A proline at the start of a short helix juts from the binding site on the target, a YozE SAM-like domain-containing protein from Streptomycetaceae. Around it lie nonpolar side chains, acidic groups and an arginine. The binder is a nanobody, numbered sequentially along its chain. Every complex here is a model, and every binding outcome is predicted rather than measured.

Target: MDYQQNRTFRAWLVSYAQLHGPLGDLARSVLDDPEWPQGADDLERCRARLVARGADTGALDTLEEAWERYRRGR

Starting binder: QVQLQESGGGLEQAGDSLRLSCAASGLNFSTDNMGWFRQAPGKEREFVAYIFAKRGSTYYTNSVKGRFTISRDNAKNTVYLQMNSLKPEDTAVYYCARDEFLGGSLREDDYTYWGQGTQVTVSS

Predicted structure:
Amino acid sequence: MDYQQNRTFRAWLVSYAQLHGPLGDLARSVLDDPEWPQGADDLERCRARLVARGADTGALDTLEEAWERYRRGR
Amino acid sequence: QVQLQESGGGLEQAGDSLRLSCAASGLNFSTDNMGWFRQAPGKEREFVAYIFAKRGSTYYTNSVKGRFTISRDNAKNTVYLQMNSLKPEDTAVYYCARDEFLGGSLREDDYTYWGQGTQVTVSS
Repeated sequence: MDYQQNRTFRAWLVSYAQLHGPLGDLARSVLDDPEWPQGADDLERCRARLVARGADTGALDTLEEAWERYRRGR
Repeated sequence: QVQLQESGGGLEQAGDSLRLSCAASGLNFSTDNMGWFRQAPGKEREFVAYIFAKRGSTYYTNSVKGRFTISRDNAKNTVYLQMNSLKPEDTAVYYCARDEFLGGSLREDDYTYWGQGTQVTVSS
């Protein structure tokens, strides 16, 4: 079984839903959002979804930092 | 090498204000996200406040929202924590950190540099 990081960005992100900082808050909000982008990774669609939800700059910065961590971890 | 030095702690009464400083030395301070953490005796270290380098956005744990303010001065390589309306439960050693994991748990290979901390004691 290949357990390397073949997860999508969404799957990776929601795995942090138990954390107490900005990453955990974002992860929980994604879990609660049925319109969050599904399928292939696309940072711009994720950003657009947060903007459409009225997210503040802290949430947007959290998204960008999470994306960079996800890519580096691959 | 990056070094962090916290200062400004002291003995305060409930309701008082106190400002902590964290001086950073080393490269690329202006591109690093910074945070304040604290540890009370017998408790695990907990997240307090976080400030992003890019736009200066901030994030706070619920127990300090509205009372504490994190800020940064990139020209002085310094992060501040303004602590208003102090409560006895704020008693802890306060640590400044370069936290690259968004205020969450730290991985061994994502190690954040910590200082010695500064003691804040709030009596009722």

Initially, the binder's CDR2 faces target Pro22, Asp25 and the helix bearing Asp61, while CDR3 meets target Leu23 and Arg69. Each trial modifies the parent, the best design so far.

## Trial 1

Problem: Following F52W, Y59W and S105R, how does predicted binding compare with the parent's?

Solution: It is better, and this becomes the parent. In CDR2, Trp52 gains target Pro22 and Gly58 and hydrogen-bonds to Glu65. Trp59 keeps tyrosine's contacts with target Pro22 and Asp25, adding Gly21. CDR3 position 105 loses a faint touch on target Leu19, while the framework gains His20. Broader rings may help, but no replacement is isolated.

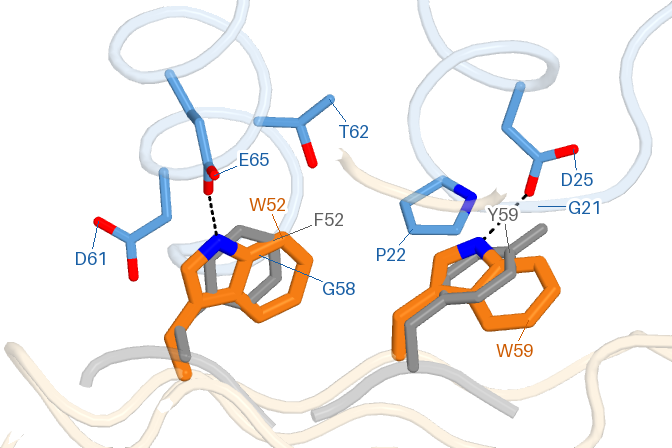
F52W and Y59W, old side chains gray and new orange, with target Pro22, Asp25 and Glu65 in blue. These views use one predicted model apiece and draw its polar contacts as dashes; a bond that most other predictions lack is treated as absent in the text.

## Trial 2

Problem: Could W59N, F101T and L102N cost the binder some grip?

Solution: Yes, the predicted grip loosens greatly, and no reliable pose emerges. Trp59 and CDR3's Phe101 and Leu102 together cover target Pro22 and Leu23, a greasy patch that small polar groups probably serve poorly.

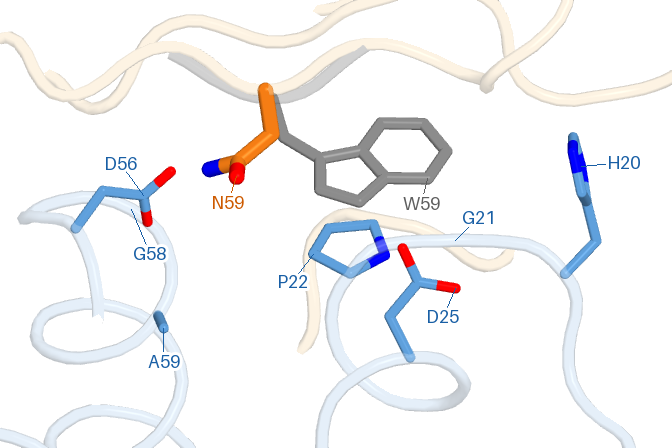
W59N, overlaid on the parent's pose, near target Pro22 and Asp25.

## Trial 3

Problem: Are S57K, R107K and D110A tolerated without loss of affinity?

Solution: No, predicted affinity falls sharply, leaving the pose uncertain. Lysine displaces CDR2's compact Ser57, which hydrogen-bonds to target Thr57 and Asp61. In CDR3, alanine cannot reproduce Asp110's salt bridge to target Arg69, while position 107, near target Arg72, stays positive. The blame cannot be divided.

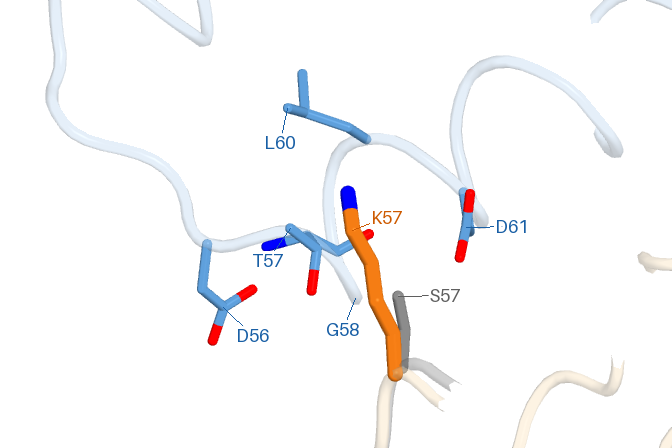
S57K, overlaid on the parent's pose, near target Thr57 and Asp61.

## Trial 4

Problem: Is L102F predicted to be better, worse or a tie?

Solution: Worse. Leucine touches target Pro22, Leu23 and Thr62; phenylalanine gives up Pro22 for Glu65 and Arg69. Binder Glu100 also loses its backbone hydrogen bond to Arg69, suggesting that the ring disturbs CDR3 in this parent.

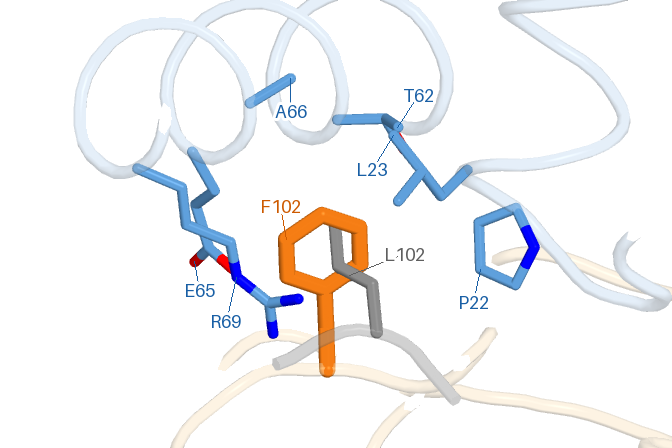
L102F among target Pro22, Leu23, Thr62 and Arg69.

## Trial 5

Problem: How does modelled binding compare after W52F, W59Y and R107P?

Solution: It is comparable, so the parent stays. The pose shifts: Phe52 loses target Pro22 and the Glu65 hydrogen bond, Tyr59 trades Gly21 for Gly58, and the framework leaves His20. Proline removes a positive charge near target Arg72, and CDR3 gains Tyr16 and Ala66. Gains and losses may cancel.

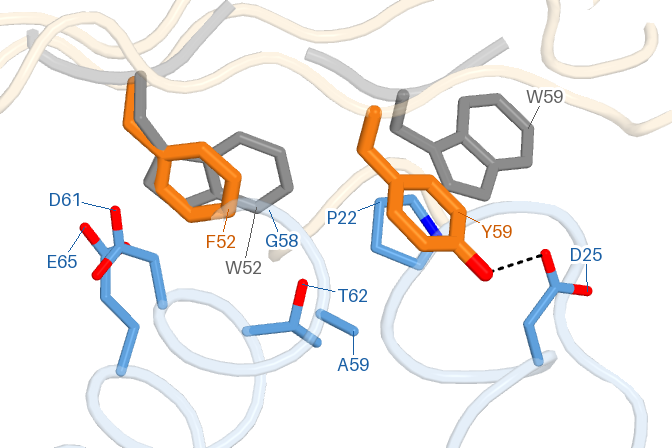
W52F and W59Y beside target Pro22, Asp25 and Thr62.

## Trial 6

Problem: Could F101W weaken the binder's hold?

Solution: Yes, the predicted hold is far weaker. Phenylalanine lies against target Leu23 and Arg69, but tryptophan retains only Arg69, and the framework loses target His20. The larger ring apparently cannot settle against the leucine.

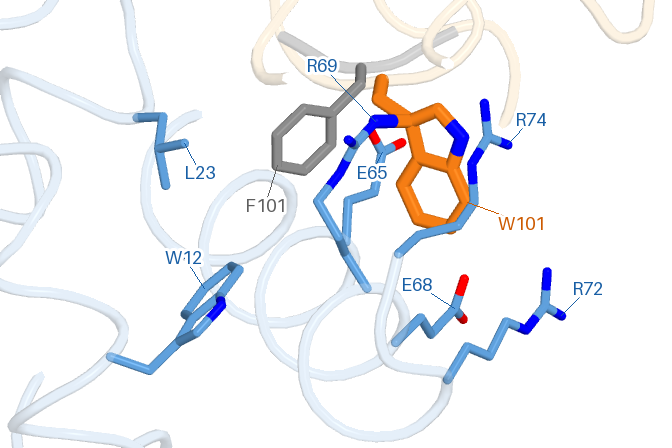
F101W near target Leu23 and Arg69.

## Trial 7

Problem: Does affinity survive R55Q, E100R and F101L?

Solution: No, computed affinity drops steeply, with no dependable pose. Glutamine lacks the charge for CDR2's Arg55 salt bridges to target Asp61 and Glu64. Arg100 brings like charge toward target Arg69, and Leu101 removes the ring covering Leu23 and Arg69. Any could contribute.

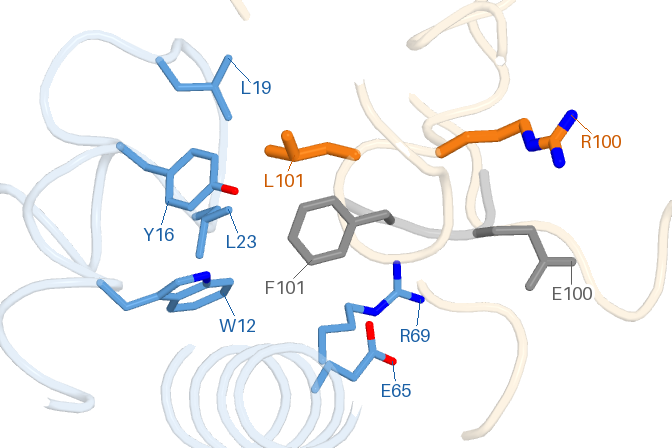
F101L and E100R near target Leu23, Glu65 and Arg69.

## Trial 8

Problem: Which prediction fits S57T: better, worse or tie?

Solution: Worse. The binder's threonine keeps the hydrogen bond to target Asp61 but loses serine's bonds to target Thr57. Binder Trp52 loses its Glu65 bond too, although Asp99 gains a salt bridge to target Arg69. Even an added methyl seems to crowd this spot.

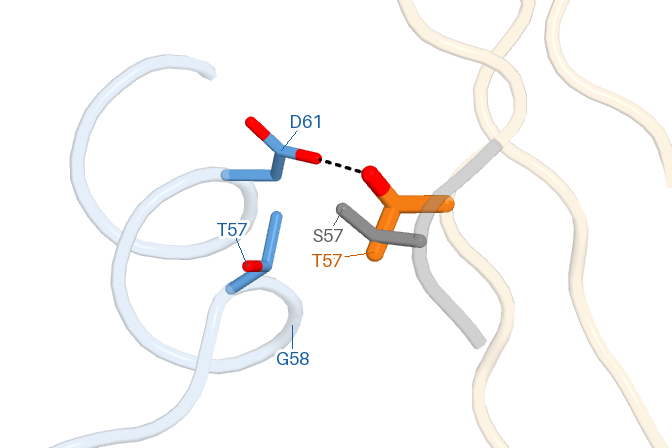
S57T against target Thr57, Gly58 and Asp61.

## Trial 9

Problem: With S57E, how does the binder compare with its parent?

Solution: It is predicted to bind far worse, and no trustworthy pose appears. Serine hydrogen-bonds to target Asp61 at close range; glutamate probably brings both excess length and repulsion.

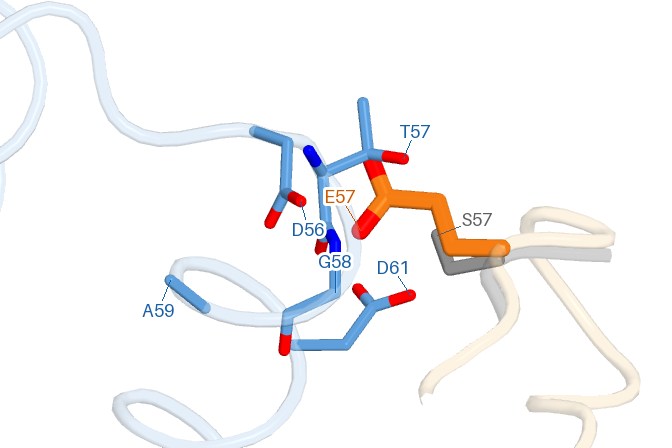
S57E, overlaid on the parent's pose, near target Asp56 and Asp61.

## Trial 10

Problem: Could W52F alone loosen the grip?

Solution: No, the predicted grip tightens, giving a new parent. Phenylalanine rests on target Gly58, Asp61, Thr62 and Glu65, while the Pro22 contact, Glu65 hydrogen bond and framework contacts with His20 disappear. These losses do not explain the gain, but trial 1 evidently improved despite its Trp52.

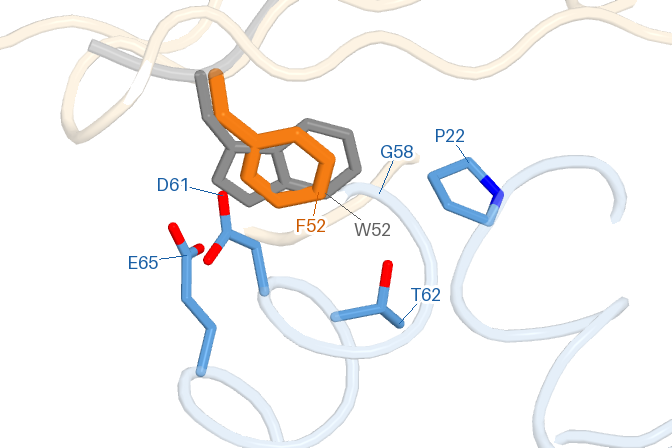
W52F against target Gly58, Asp61, Thr62 and Glu65.

## Trial 11

Problem: Are W59Y, R107P and T112V tolerated?

Solution: No, predicted affinity is lost. Tyr59 keeps target Pro22 and Asp25 but exchanges Gly21 for Gly58. In CDR3, Pro107 removes a like charge near target Arg69, and position 112 makes no lasting contact either way. The smaller ring or a stiffened loop could be responsible.

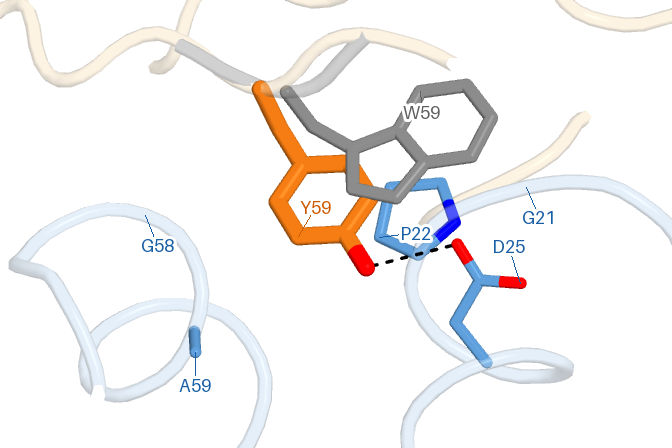
W59Y beside target Gly21, Pro22 and Asp25.

## Trial 12

Problem: Does S57K alone come out better, worse or tied in the prediction?

Solution: Far worse. Despite its complementary charge, lysine merely leans on target Asp61, losing serine's hydrogen bond and its contact with target Thr57. The pose moves, pulling binder Phe52 off Gly58 and Leu102 off Thr62. Size seems to outweigh charge.

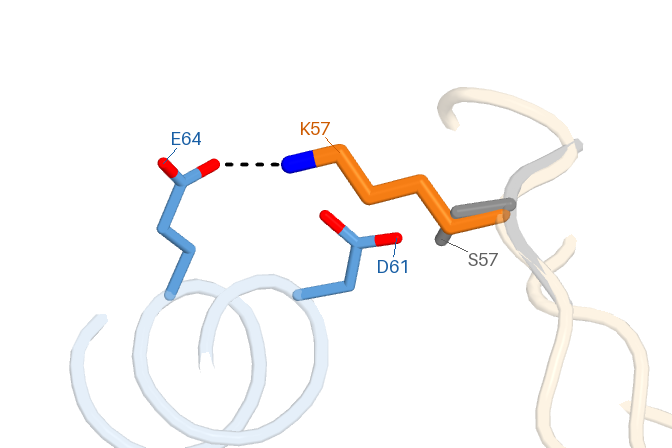
S57K near target Asp61 and Glu64, with the parent overlaid on the new pose.

## Trial 13

Problem: Following F52L, how does expected binding compare?

Solution: It is far worse, without a credible pose. Phenylalanine lies along the target helix from Gly58 to Glu65. Leucine is also nonpolar, so the flat ring's shape probably matters.

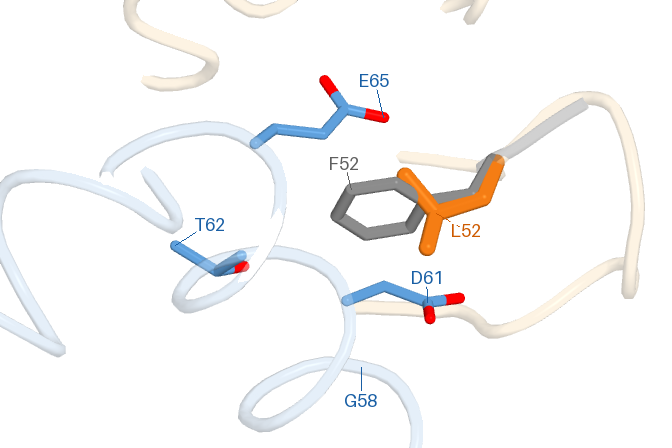
F52L, overlaid on the parent's pose, near target Gly58, Thr62 and Glu65.

## Trial 14

Problem: Could L102F cost the present parent some grip?

Solution: No, the modelled grip tightens, and the replacement is kept. In a shifted pose, Phe102 keeps target Leu23 and trades Thr62 and Glu65 for Trp12, Tyr16 and Arg69, gaining aromatic partners. Binder Phe101 takes over Thr62, and Asp99 pairs with Arg69, though near target Glu65. Trial 4's parent differs only in having Trp52, so the smaller Phe52 may permit this rearrangement.

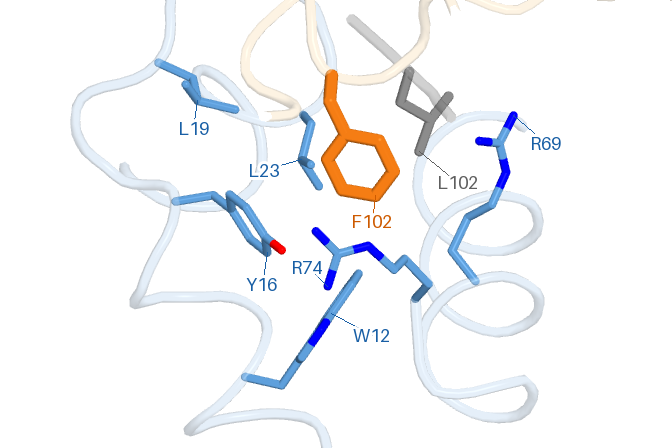
L102F near target Trp12, Tyr16 and Leu23, with the parent overlaid on the new pose.

## Trial 15

Problem: Can the binder take F52I, K54Q and S57R without losing affinity?

Solution: No, predicted affinity plunges, and the pose is unresolved. CDR2 loses its ring against target Asp61 and Thr62, the lysine paired with Glu64, and the serine bonded to Asp61. Each loss is a plausible cause.

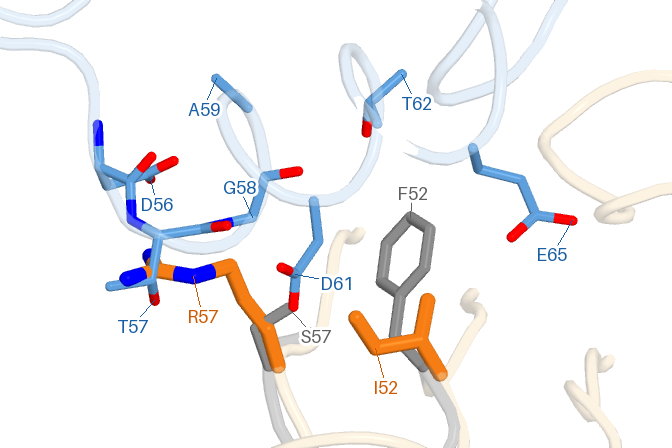
S57R and F52I, overlaid on the parent's pose, near target Asp61 and Thr62.

## Trial 16

Problem: Is the prediction for W59D better, worse or a tie?

Solution: Far worse, with no convincing pose. Tryptophan covers target Gly21 and Pro22 and donates a hydrogen bond to Asp25. Aspartate offers little cover and probably repels Asp25.

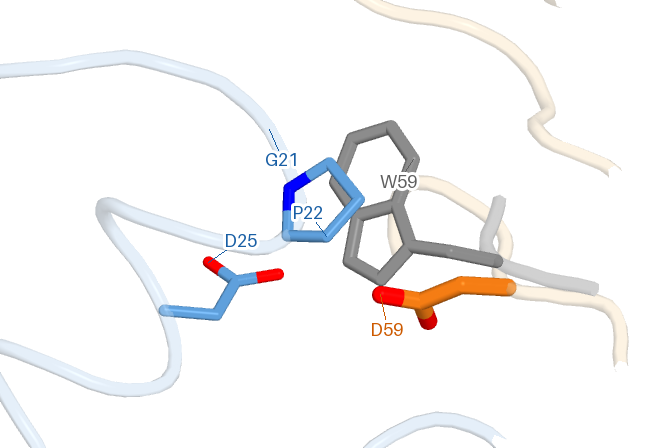
W59D near target Gly21, Pro22 and Asp25.

## Trial 17

Problem: How does the binder fare with S57H, W59Y and R105W?

Solution: Predicted binding is far worse, and no pose is secure. Tyrosine shrinks the ring over target Pro22, and position 105 has no stable contact to lose. Histidine, replacing the serine bonded to target Asp61, is the likeliest culprit, since every enlargement tested alone there fares worse.

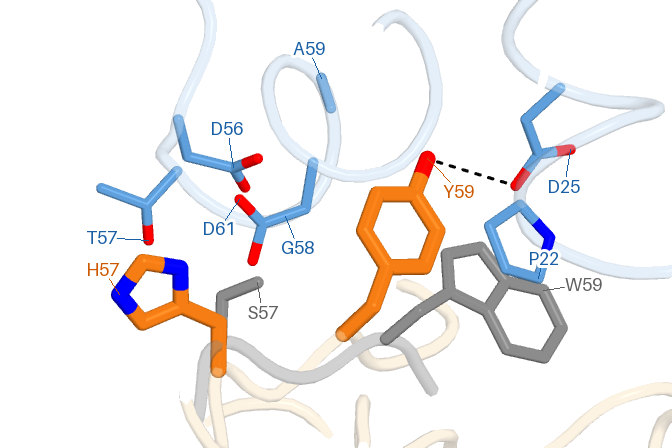
W59Y and S57H near target Pro22, Asp25 and Asp61.

## What the target wants

The best design comes from trial 14 and carries Y59W, L102F and S105R, with Phe52 restored. It is predicted to bind far better than the start, through a confidently modelled interface.

Final binder: QVQLQESGGGLEQAGDSLRLSCAASGLNFSTDNMGWFRQAPGKEREFVAYIFAKRGSTWYTNSVKGRFTISRDNAKNTVYLQMNSLKPEDTAVYYCARDEFFGGRLREDDYTYWGQGTQVTVSS

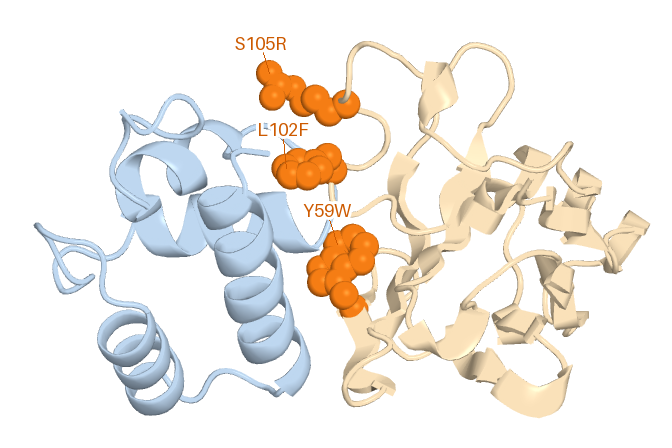
The final complex, target pale blue and binder pale orange, with side chains changed from the start as orange spheres.

The predictions favor well-fitted aromatic rings: binder Phe52 on target Asp61 and Thr62, Trp59 over Pro22 and bonded to Asp25, and Phe101 on Leu23 and Arg69. Binder Phe102 reaches target Trp12 and Tyr16, but is favored with Phe52 and not with Trp52. Position 57 wants a small serine bonded to target Asp61. Binder Lys54 and Arg55 complement the acidic helix, though neither is tested alone.

The predictions discourage anything larger than serine at binder position 57, leucine at 52, tryptophan at 101, and acidic replacements facing target Asp25 or Asp61.